Side-chain edits to a minibinder against a Pectobacteriaceae antiterminator

The target, an antiterminator from Pectobacteriaceae: MTDELKLTQAQKYWLQPILDQFGAWVYSGRLDRRQTSIISQFMARMRPAEYPSRPMCSDDDGRLISAIWDELYATSRTAWVLIFCRYVYGSSDRHLARVYRDALMIGDDSAAASNDPVKCLMSRRVPAHRPVDIPSISTCRRESLAMIESAEMLVYLRLTGALAERDRLNAQRKKLNGSR

The starting 65-residue minibinder: HFKKPGAFLKVLGIFSPQLKEVGEKVLAKFTPASSEDDIKAFMKDNGLSDARIRFVMDLLRVRAN

Predicted complex (target, then binder):
Amino acid sequence: MTDELKLTQAQKYWLQPILDQFGAWVYSGRLDRRQTSIISQFMARMRPAEYPSRPMCSDDDGRLISAIWDELYATSRTAWVLIFCRYVYGSSDRHLARVYRDALMIGDDSAAASNDPVKCLMSRRVPAHRPVDIPSISTCRRESLAMIESAEMLVYLRLTGALAERDRLNAQRKKLNGSR
Amino acid sequence: HFKKPGAFLKVLGIFSPQLKEVGEKVLAKFTPASSEDDIKAFMKDNGLSDARIRFVMDLLRVRAN
């Protein structure tokens, strides 16, 4: 009846393990820290808590998904941080609510941004261009989860498109090689 | 007209008020029969980054069916 633009449960069950394995791949340091990707810059400045060993994605999938996460950052820095914390650090919903609240106190993912995304996110000051009432923690919990779901939608659409294109290209290569 | 305009705008608004505002203008000016290049050019003229334009176009394509 209600026509929501949300991932179905089946789509989430497909996507979430892939993002967990990507997060493990990032956490293990497999992403080249000398690269200028947003993920590499973030990992170089933060020392996450210990996180138990997890299955990792392949290097090829990691690079594909990393490029998609860079597009997410360019779309919404706050959404990027939330999904990063969830899948790389395994942050709880409660922690994500606090991360979201702190991002609101900074005031904007683009207006307060610097070339150092870690510094912007770690600021405890309220640099809002205009005063903003701090929402309740229960509101921040609901809104952070909604933002994560929208970020997952973006990643899902990009990833399924990228995988379909890779399958199409591989089929073309087999056709050319097999015919000659 | 595009299907499910409320859901589309809700997703955009979660990311940014600017993105929701441009999305409203897109729904007002264009239809599924419109050229994708015209829609992209309009969004670029309204200050959206290429990444945000791609995201909006992906959502519009999902909704064209």
């Amino acid at each position: 009846m209600t026509d929501e633009l949300k991932l179905t449960q089946a789509q989430k069950y497909w996507l979430q393990p892939i993002l967990d394995q990507f997060g493990a791949w990032v956490y293990s340091g497999r992403l080249d820290r000398r690269q200028t990707s947003i993920i590499s810059q973030f990992m170089a400045r933060m020392r996450p808590a210990e996180y138990p060993s997890r299955p990792m994605c392949s290097d090829d999938d990691g690079r594909l998904i990393s490029a998609i996460w860079d597009e997410l950052y360019a779309t919404s820095r706050t959404a990027w941080v939330l999904i990063f914390c969830r899948y790389v650090y395994g942050s709880s919903d409660r922690h994500l609510a606090r991360v979201y609240r702190d991002a609101l106190m900074i005031g904007d993912d683009s207006a307060a941004a610097s070339n150092d995304p870690v510094k912007c996110l770690m600021s405890r000051r309220v640099p809002a261009h205009r005063p903003v009432d701090i929402p309740s923690i229960s509101t921040c919990r609901r809104e952070s989860l909604a933002m994560i779901e929208s970020a997952e939608m973006l990643v899902y659409l990009r990833l399924t498109g990228a995988l379909a294109e890779r399958d199409r290209l591989n089929a073309q290569r087999k056709k050319l090689n097999g015919s000659r | 007209h595009f299907k499910k305009p409320g859901a589309f705008l809700k997703v955009l608004g979660i990311f940014s008020p600017q993105l929701k505002e441009v999305g409203e203008k897109v729904l007002a000016k264009f239809t599924p029969a419109s050229s994708e290049d015209d829609i992209k050019a309009f969004m670029k003229d309204n200050g959206l980054s290429d990444a945000r334009i791609r995201f909006v176009m992906d959502l519009l394509r999902v909704r064209a069916n």

The site combines the target's N-terminal loop (Asp3, Glu4, Leu5) with two mostly helical stretches, Ile68 to Ala79 and Ala146 to Arg158. The binder meets it mainly through helices 1 and 4. All structures and changes in binding here are computed, not measured. Each round edits the best design so far, which I call the baseline.

1. The edit is lysine 4 to alanine, in a binder loop where the lysine forms a salt bridge with target Asp3. The prediction is that this leaves binding about unchanged, so the baseline stays. Ala4 hardly reaches Asp3. The bridge probably contributes little, as is common where water competes for both charges.

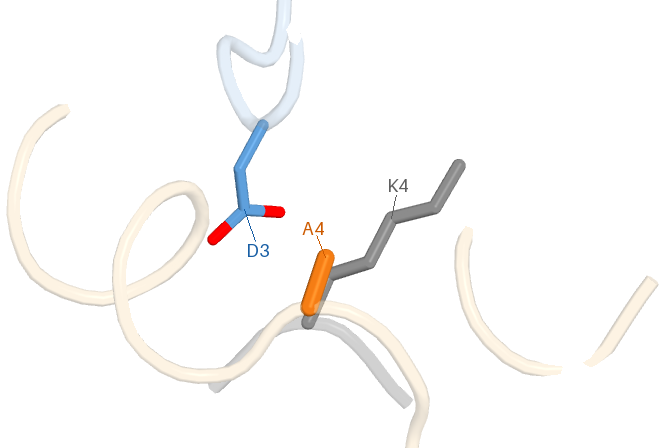
Lysine 4 to alanine beside target Asp3, with the old side chain gray, the new one orange and the target blue. Here and below, any dashes link polar atoms that lie close in one sampled model; the discussion ignores those that don't recur across predictions.

2. Arginine 54 to tyrosine changes a helix 4 residue that pairs with target Glu71 but also lies against the like-charged target Arg158. The modelled result is a regression from the baseline. Tyr54 rests on Arg158 and hydrogen bonds to it, but the salt bridge is gone. The bulky ring may be a poor trade for a flexible, charged side chain.

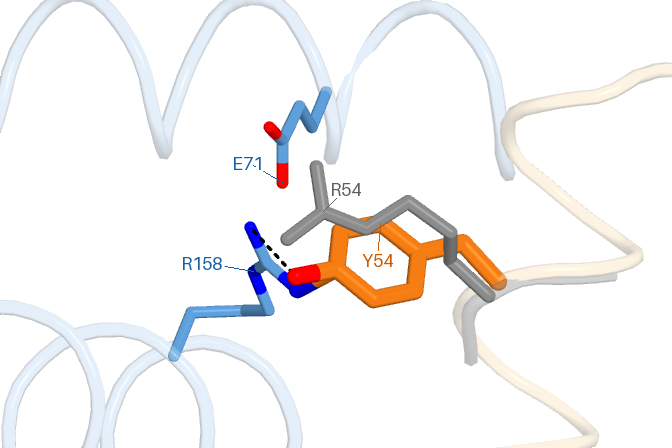
Arginine 54 to tyrosine, with target Glu71 and Arg158.

3. Arginine 63 to isoleucine comes near the end of helix 4, where the arginine leans on target Leu5. The predicted effect on binding is favorable, and the edit is carried forward. Ile63 touches the same leucine, so the likely gain is a better chemical match, with a wholly nonpolar side chain against a nonpolar partner.

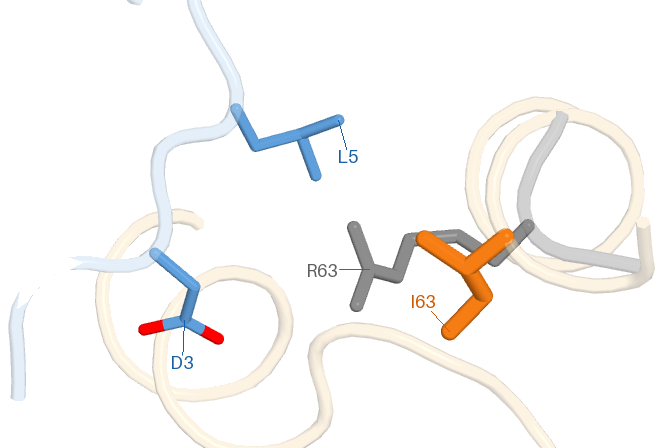
Arginine 63 to isoleucine, with target Asp3 and Leu5.

4. Arginine 54 to valine again replaces the residue bridging to target Glu71 beside target Arg158. Binding is expected to stay about the same, and the baseline keeps arginine. Val54 lies against Arg158, while both the Glu71 bridge and the one from binder Asp58 to Arg158 disappear. Relief of charge repulsion may offset those losses, with valine perhaps easier to accommodate than tyrosine.

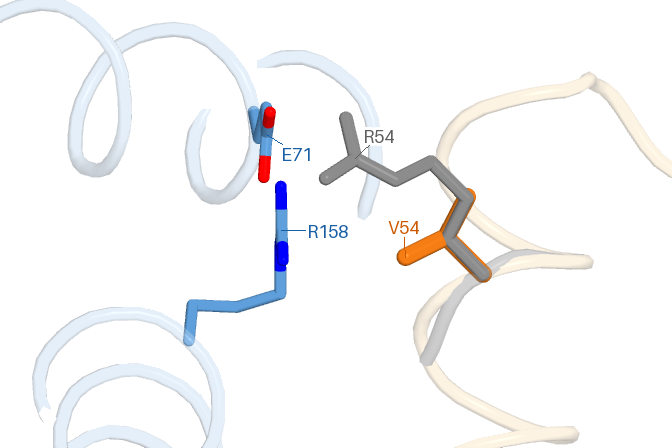
Arginine 54 to valine, with target Glu71 and Arg158.

5. Arginine 52 to tyrosine alters a helix 4 residue that rests on target Thr75 and hydrogen bonds to its backbone. This computes as a large regression from the baseline. Tyr52 keeps both interactions and adds a hydrogen bond to target Ser110, but binder Lys4 and Ala51 lose their packing against target Asp3 and Ala74, respectively. The ring may shift how the binder sits, since its own contacts don't explain the drop.

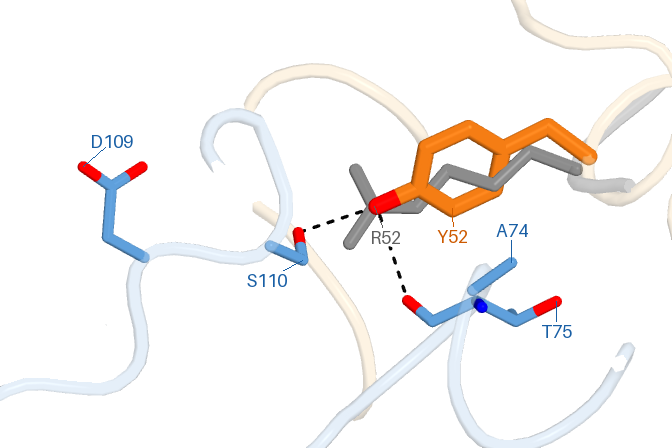
Arginine 52 to tyrosine, with target Ala74, Thr75, Asp109 and Ser110.

6. Phenylalanine 15 to glycine removes a helix 1 ring nestled among target Ser76, Ala79 and Ser150. The predicted effect is strongly detrimental. Gly15 only grazes the target, and binder Lys4, Ala51 and Val62 lose packing too. I infer that the ring helps seat the whole interface, though glycine may also loosen the helix.

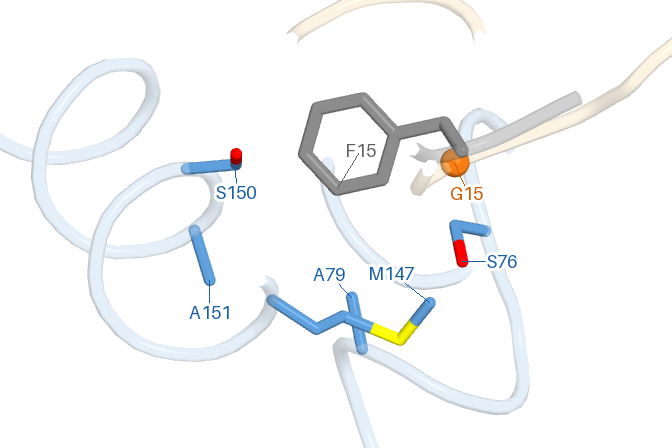
Phenylalanine 15 to glycine, with target Ser76, Ala79, Met147, Ser150 and Ala151.

7. Lysine 4 to glutamine revisits the binder loop, where the lysine now touches target Asp3 and hydrogen bonds to the backbone of target Glu4. The expectation is essentially unchanged binding, so lysine stays. Gln4 keeps that hydrogen bond without the Asp3 contact. Together with the alanine result, this suggests a tolerant position.

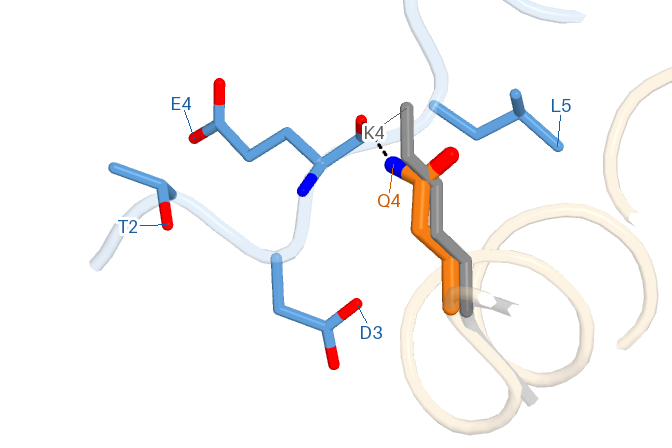
Lysine 4 to glutamine, with target Thr2, Asp3, Glu4 and Leu5.

8. Alanine 51 to methionine lengthens a helix 4 side chain that sits against target Ala74. The modelled outcome is a step down from the baseline. Met51 reaches target Glu71 as well as Ala74, while binder Lys4 comes away from target Asp3. A long side chain may get in the way where the two helices approach closely.

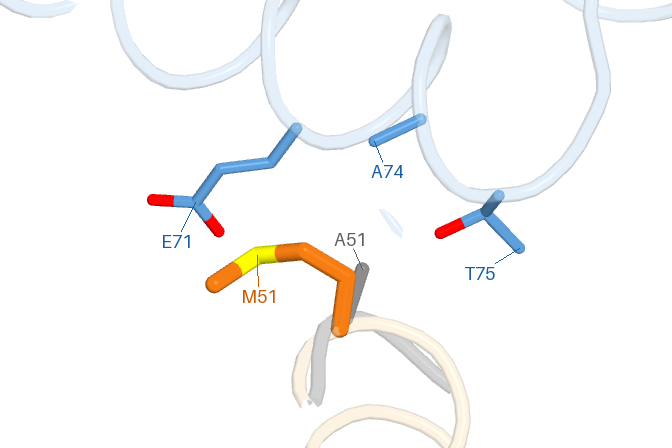
Alanine 51 to methionine, with target Glu71, Ala74 and Thr75.

9. Alanine 51 to lysine puts a charge at the same contact with target Ala74. The computed effect on binding is detrimental, and alanine stays. Lys51 touches target Glu71 and Ala74 but forms no salt bridge. Since a neutral and a charged replacement both fare worse, size is the likelier problem.

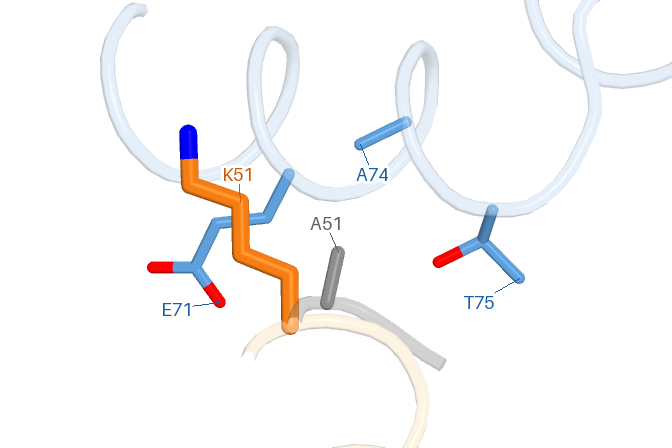
Alanine 51 to lysine, with target Glu71, Ala74 and Thr75.

10. Alanine 7 to glycine trims a helix 1 residue lying against target Asp3, Glu4 and Leu5. This is predicted to strengthen binding, and it enters the baseline. Gly7 makes a backbone-to-backbone hydrogen bond with Asp3, and the backbone of binder Gly6 also bonds to that residue. Losing the methyl group probably lets the chains draw closer.

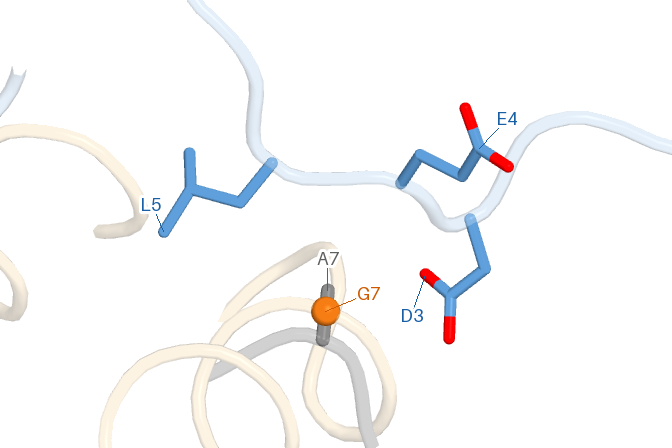
Alanine 7 to glycine, with target Asp3, Glu4 and Leu5.

11. This round combines glycine 7 to alanine, isoleucine 14 to arginine and serine 49 to asparagine. Beforehand, Gly7 bonds to the backbone of target Asp3, Ile14 in helix 1 rests on target Ala146 and Met147, and Ser49, in a loop, just brushes target Ala74. The set is a predicted improvement on the baseline and is carried forward. Ala7 regains its packing at the expense of the Gly6 and Gly7 hydrogen bonds. Arg14 keeps the Ala146 contact and hydrogen bonds to target Ser150, while Asn49 bonds to the backbone of Ala74. Elsewhere, binder Lys4, Phe15 and Ala51 pick up contacts with target Glu4, Met147 and Glu71, respectively. The new hydrogen bonds plausibly help, but no single edit can take the credit.

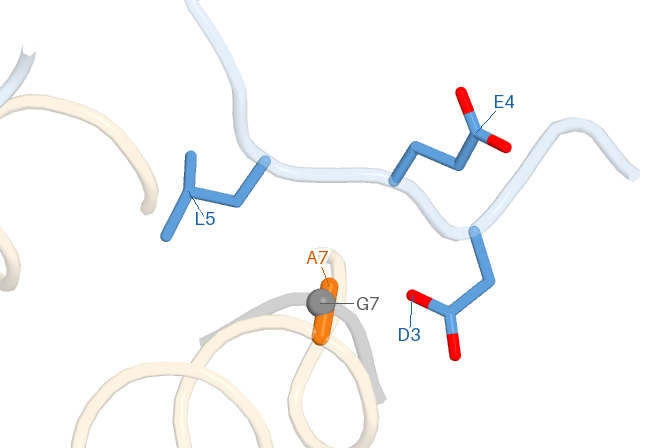
Glycine 7 to alanine, with target Asp3, Glu4 and Leu5.

12. Alanine 7 to valine enlarges the residue facing target Asp3, Glu4 and Leu5. Its modelled effect on binding is unfavorable. Val7 touches only Glu4 and Leu5, binder Lys4 loses its bond to the Glu4 backbone, and binder Phe15 leaves target Met147. The branched side chain probably holds the target loop away, and valine also suits helices less well than alanine.

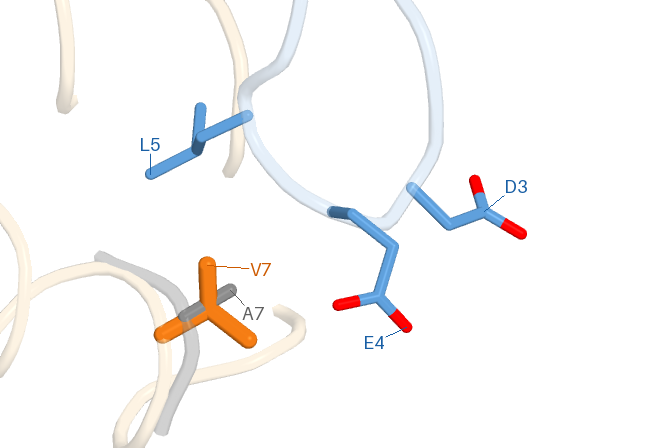
Alanine 7 to valine, with target Asp3, Glu4 and Leu5.

13. Arginine 14 to lysine keeps the charge on a residue that touches target Ala146 and hydrogen bonds to target Ser150. The prediction is weaker binding, so arginine stays. Lys14 still meets Ala146 and gains a salt bridge with target Glu143, but the Ser150 bond goes, as does the contact of binder Phe15 with target Met147. Arginine's reach and hydrogen-bonding geometry seem to matter more than charge alone.

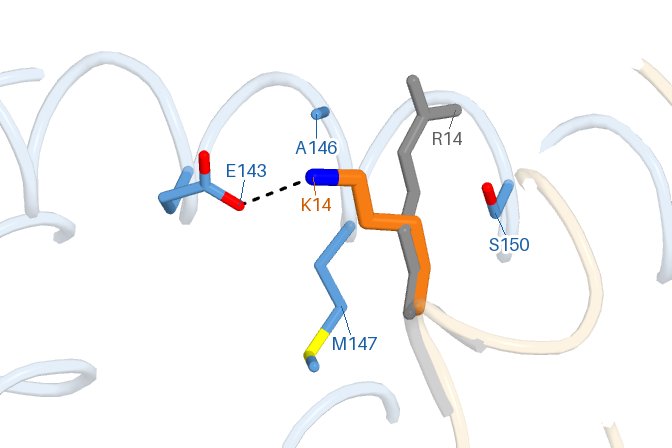
Arginine 14 to lysine, with target Glu143, Ala146, Met147 and Ser150.

14. The edits are phenylalanine 15 to leucine, glutamine 18 to methionine and phenylalanine 55 to leucine. Phe15 now contacts target Ser76, Ala79, Met147, Ser150, Ala151 and Leu154. Gln18 in helix 2 has no lasting target contact, and Phe55 in helix 4 covers target Glu71, Thr75 and Leu154. Together they compute as a regression from the baseline. Leu15 retains Ser76, Ser150 and Leu154 and bonds to Ser76 through its own backbone, Leu55 loses Glu71, and Met18 finds no steady partner. The leucines probably fill the site less completely, although the three effects can't be separated.

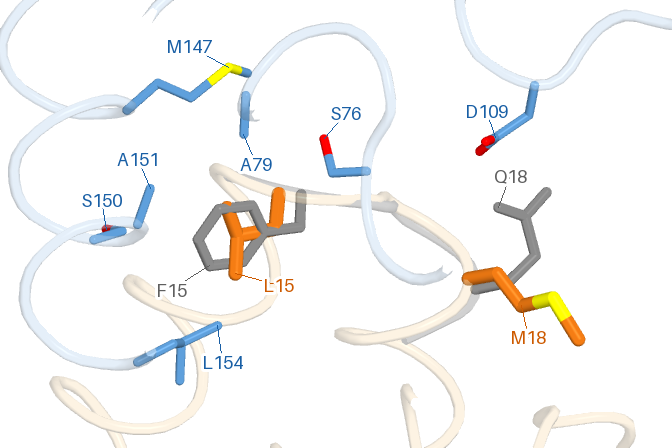
Phenylalanine 15 to leucine and glutamine 18 to methionine, with target residues including Ser76, Ala79, Met147, Ser150 and Leu154.

15. Phenylalanine 15 to glutamine puts an amide where the ring lies between target Ser76 and Ala79 on one side and Met147, Ser150, Ala151 and Leu154 on the other. The predicted effect is severely detrimental, and the baseline stands. Gln15 hydrogen bonds to Ser76, Ser150 and the Met147 backbone, but packs only against Ser150, and binder Arg14 loses its bond to that serine. The new bonds apparently can't repay the lost packing and the cost of taking an amide out of water.

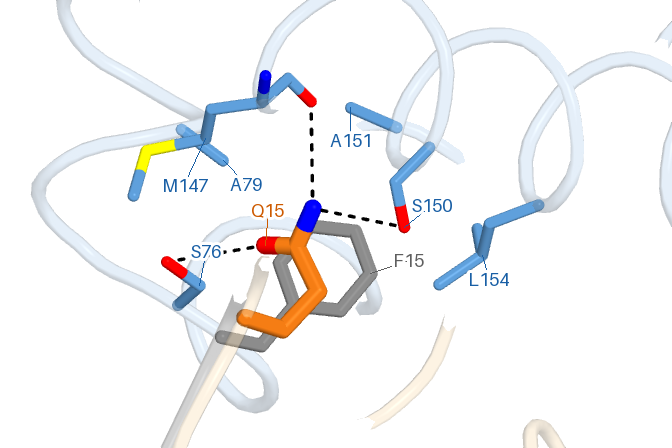
Phenylalanine 15 to glutamine, with target Ser76, Ala79, Met147, Ser150, Ala151 and Leu154.

The best design overall comes from round 11. It differs from the start by isoleucine 14 to arginine, serine 49 to asparagine and arginine 63 to isoleucine. It is predicted to bind far better than the start, and its interface is modelled with confidence.

Its sequence: HFKKPGAFLKVLGRFSPQLKEVGEKVLAKFTPASSEDDIKAFMKDNGLNDARIRFVMDLLRVIAN

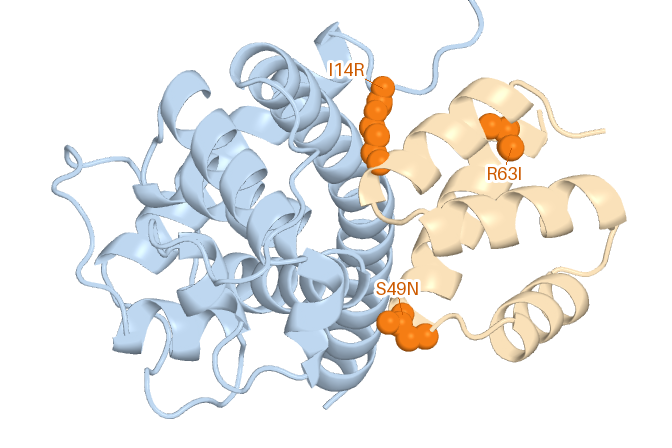
The final complex, with the target pale blue, the binder pale orange and the side chains that differ from the start as orange spheres.

Against this target, the predictions favor a nonpolar center built on binder Phe15, whose ring spans the target's two helical stretches. Binder Phe55, Leu59 and Val62 extend that surface over target Met153, Leu154 and Leu157, though none is tested alone. At the target's N-terminal loop, they favor nonpolar isoleucine at binder position 63 and a tiny residue at 7, where glycine wins the direct comparison and alanine appears in the best combination.

Around that center, the predictions favor a binder with alanine at 51 and arginines at 14 and 52, which hydrogen bond to target Ser150 and the Thr75 backbone. Binder Asn49 has support only as part of a set. Position 4 tolerates alanine or glutamine, and 54 tolerates valine. The things to avoid in the binder are glycine or a polar amide at 15, tyrosine at 52 or 54, long side chains at 51, valine at 7 and lysine in place of Arg14, even where the replacement offers a new hydrogen bond or salt bridge.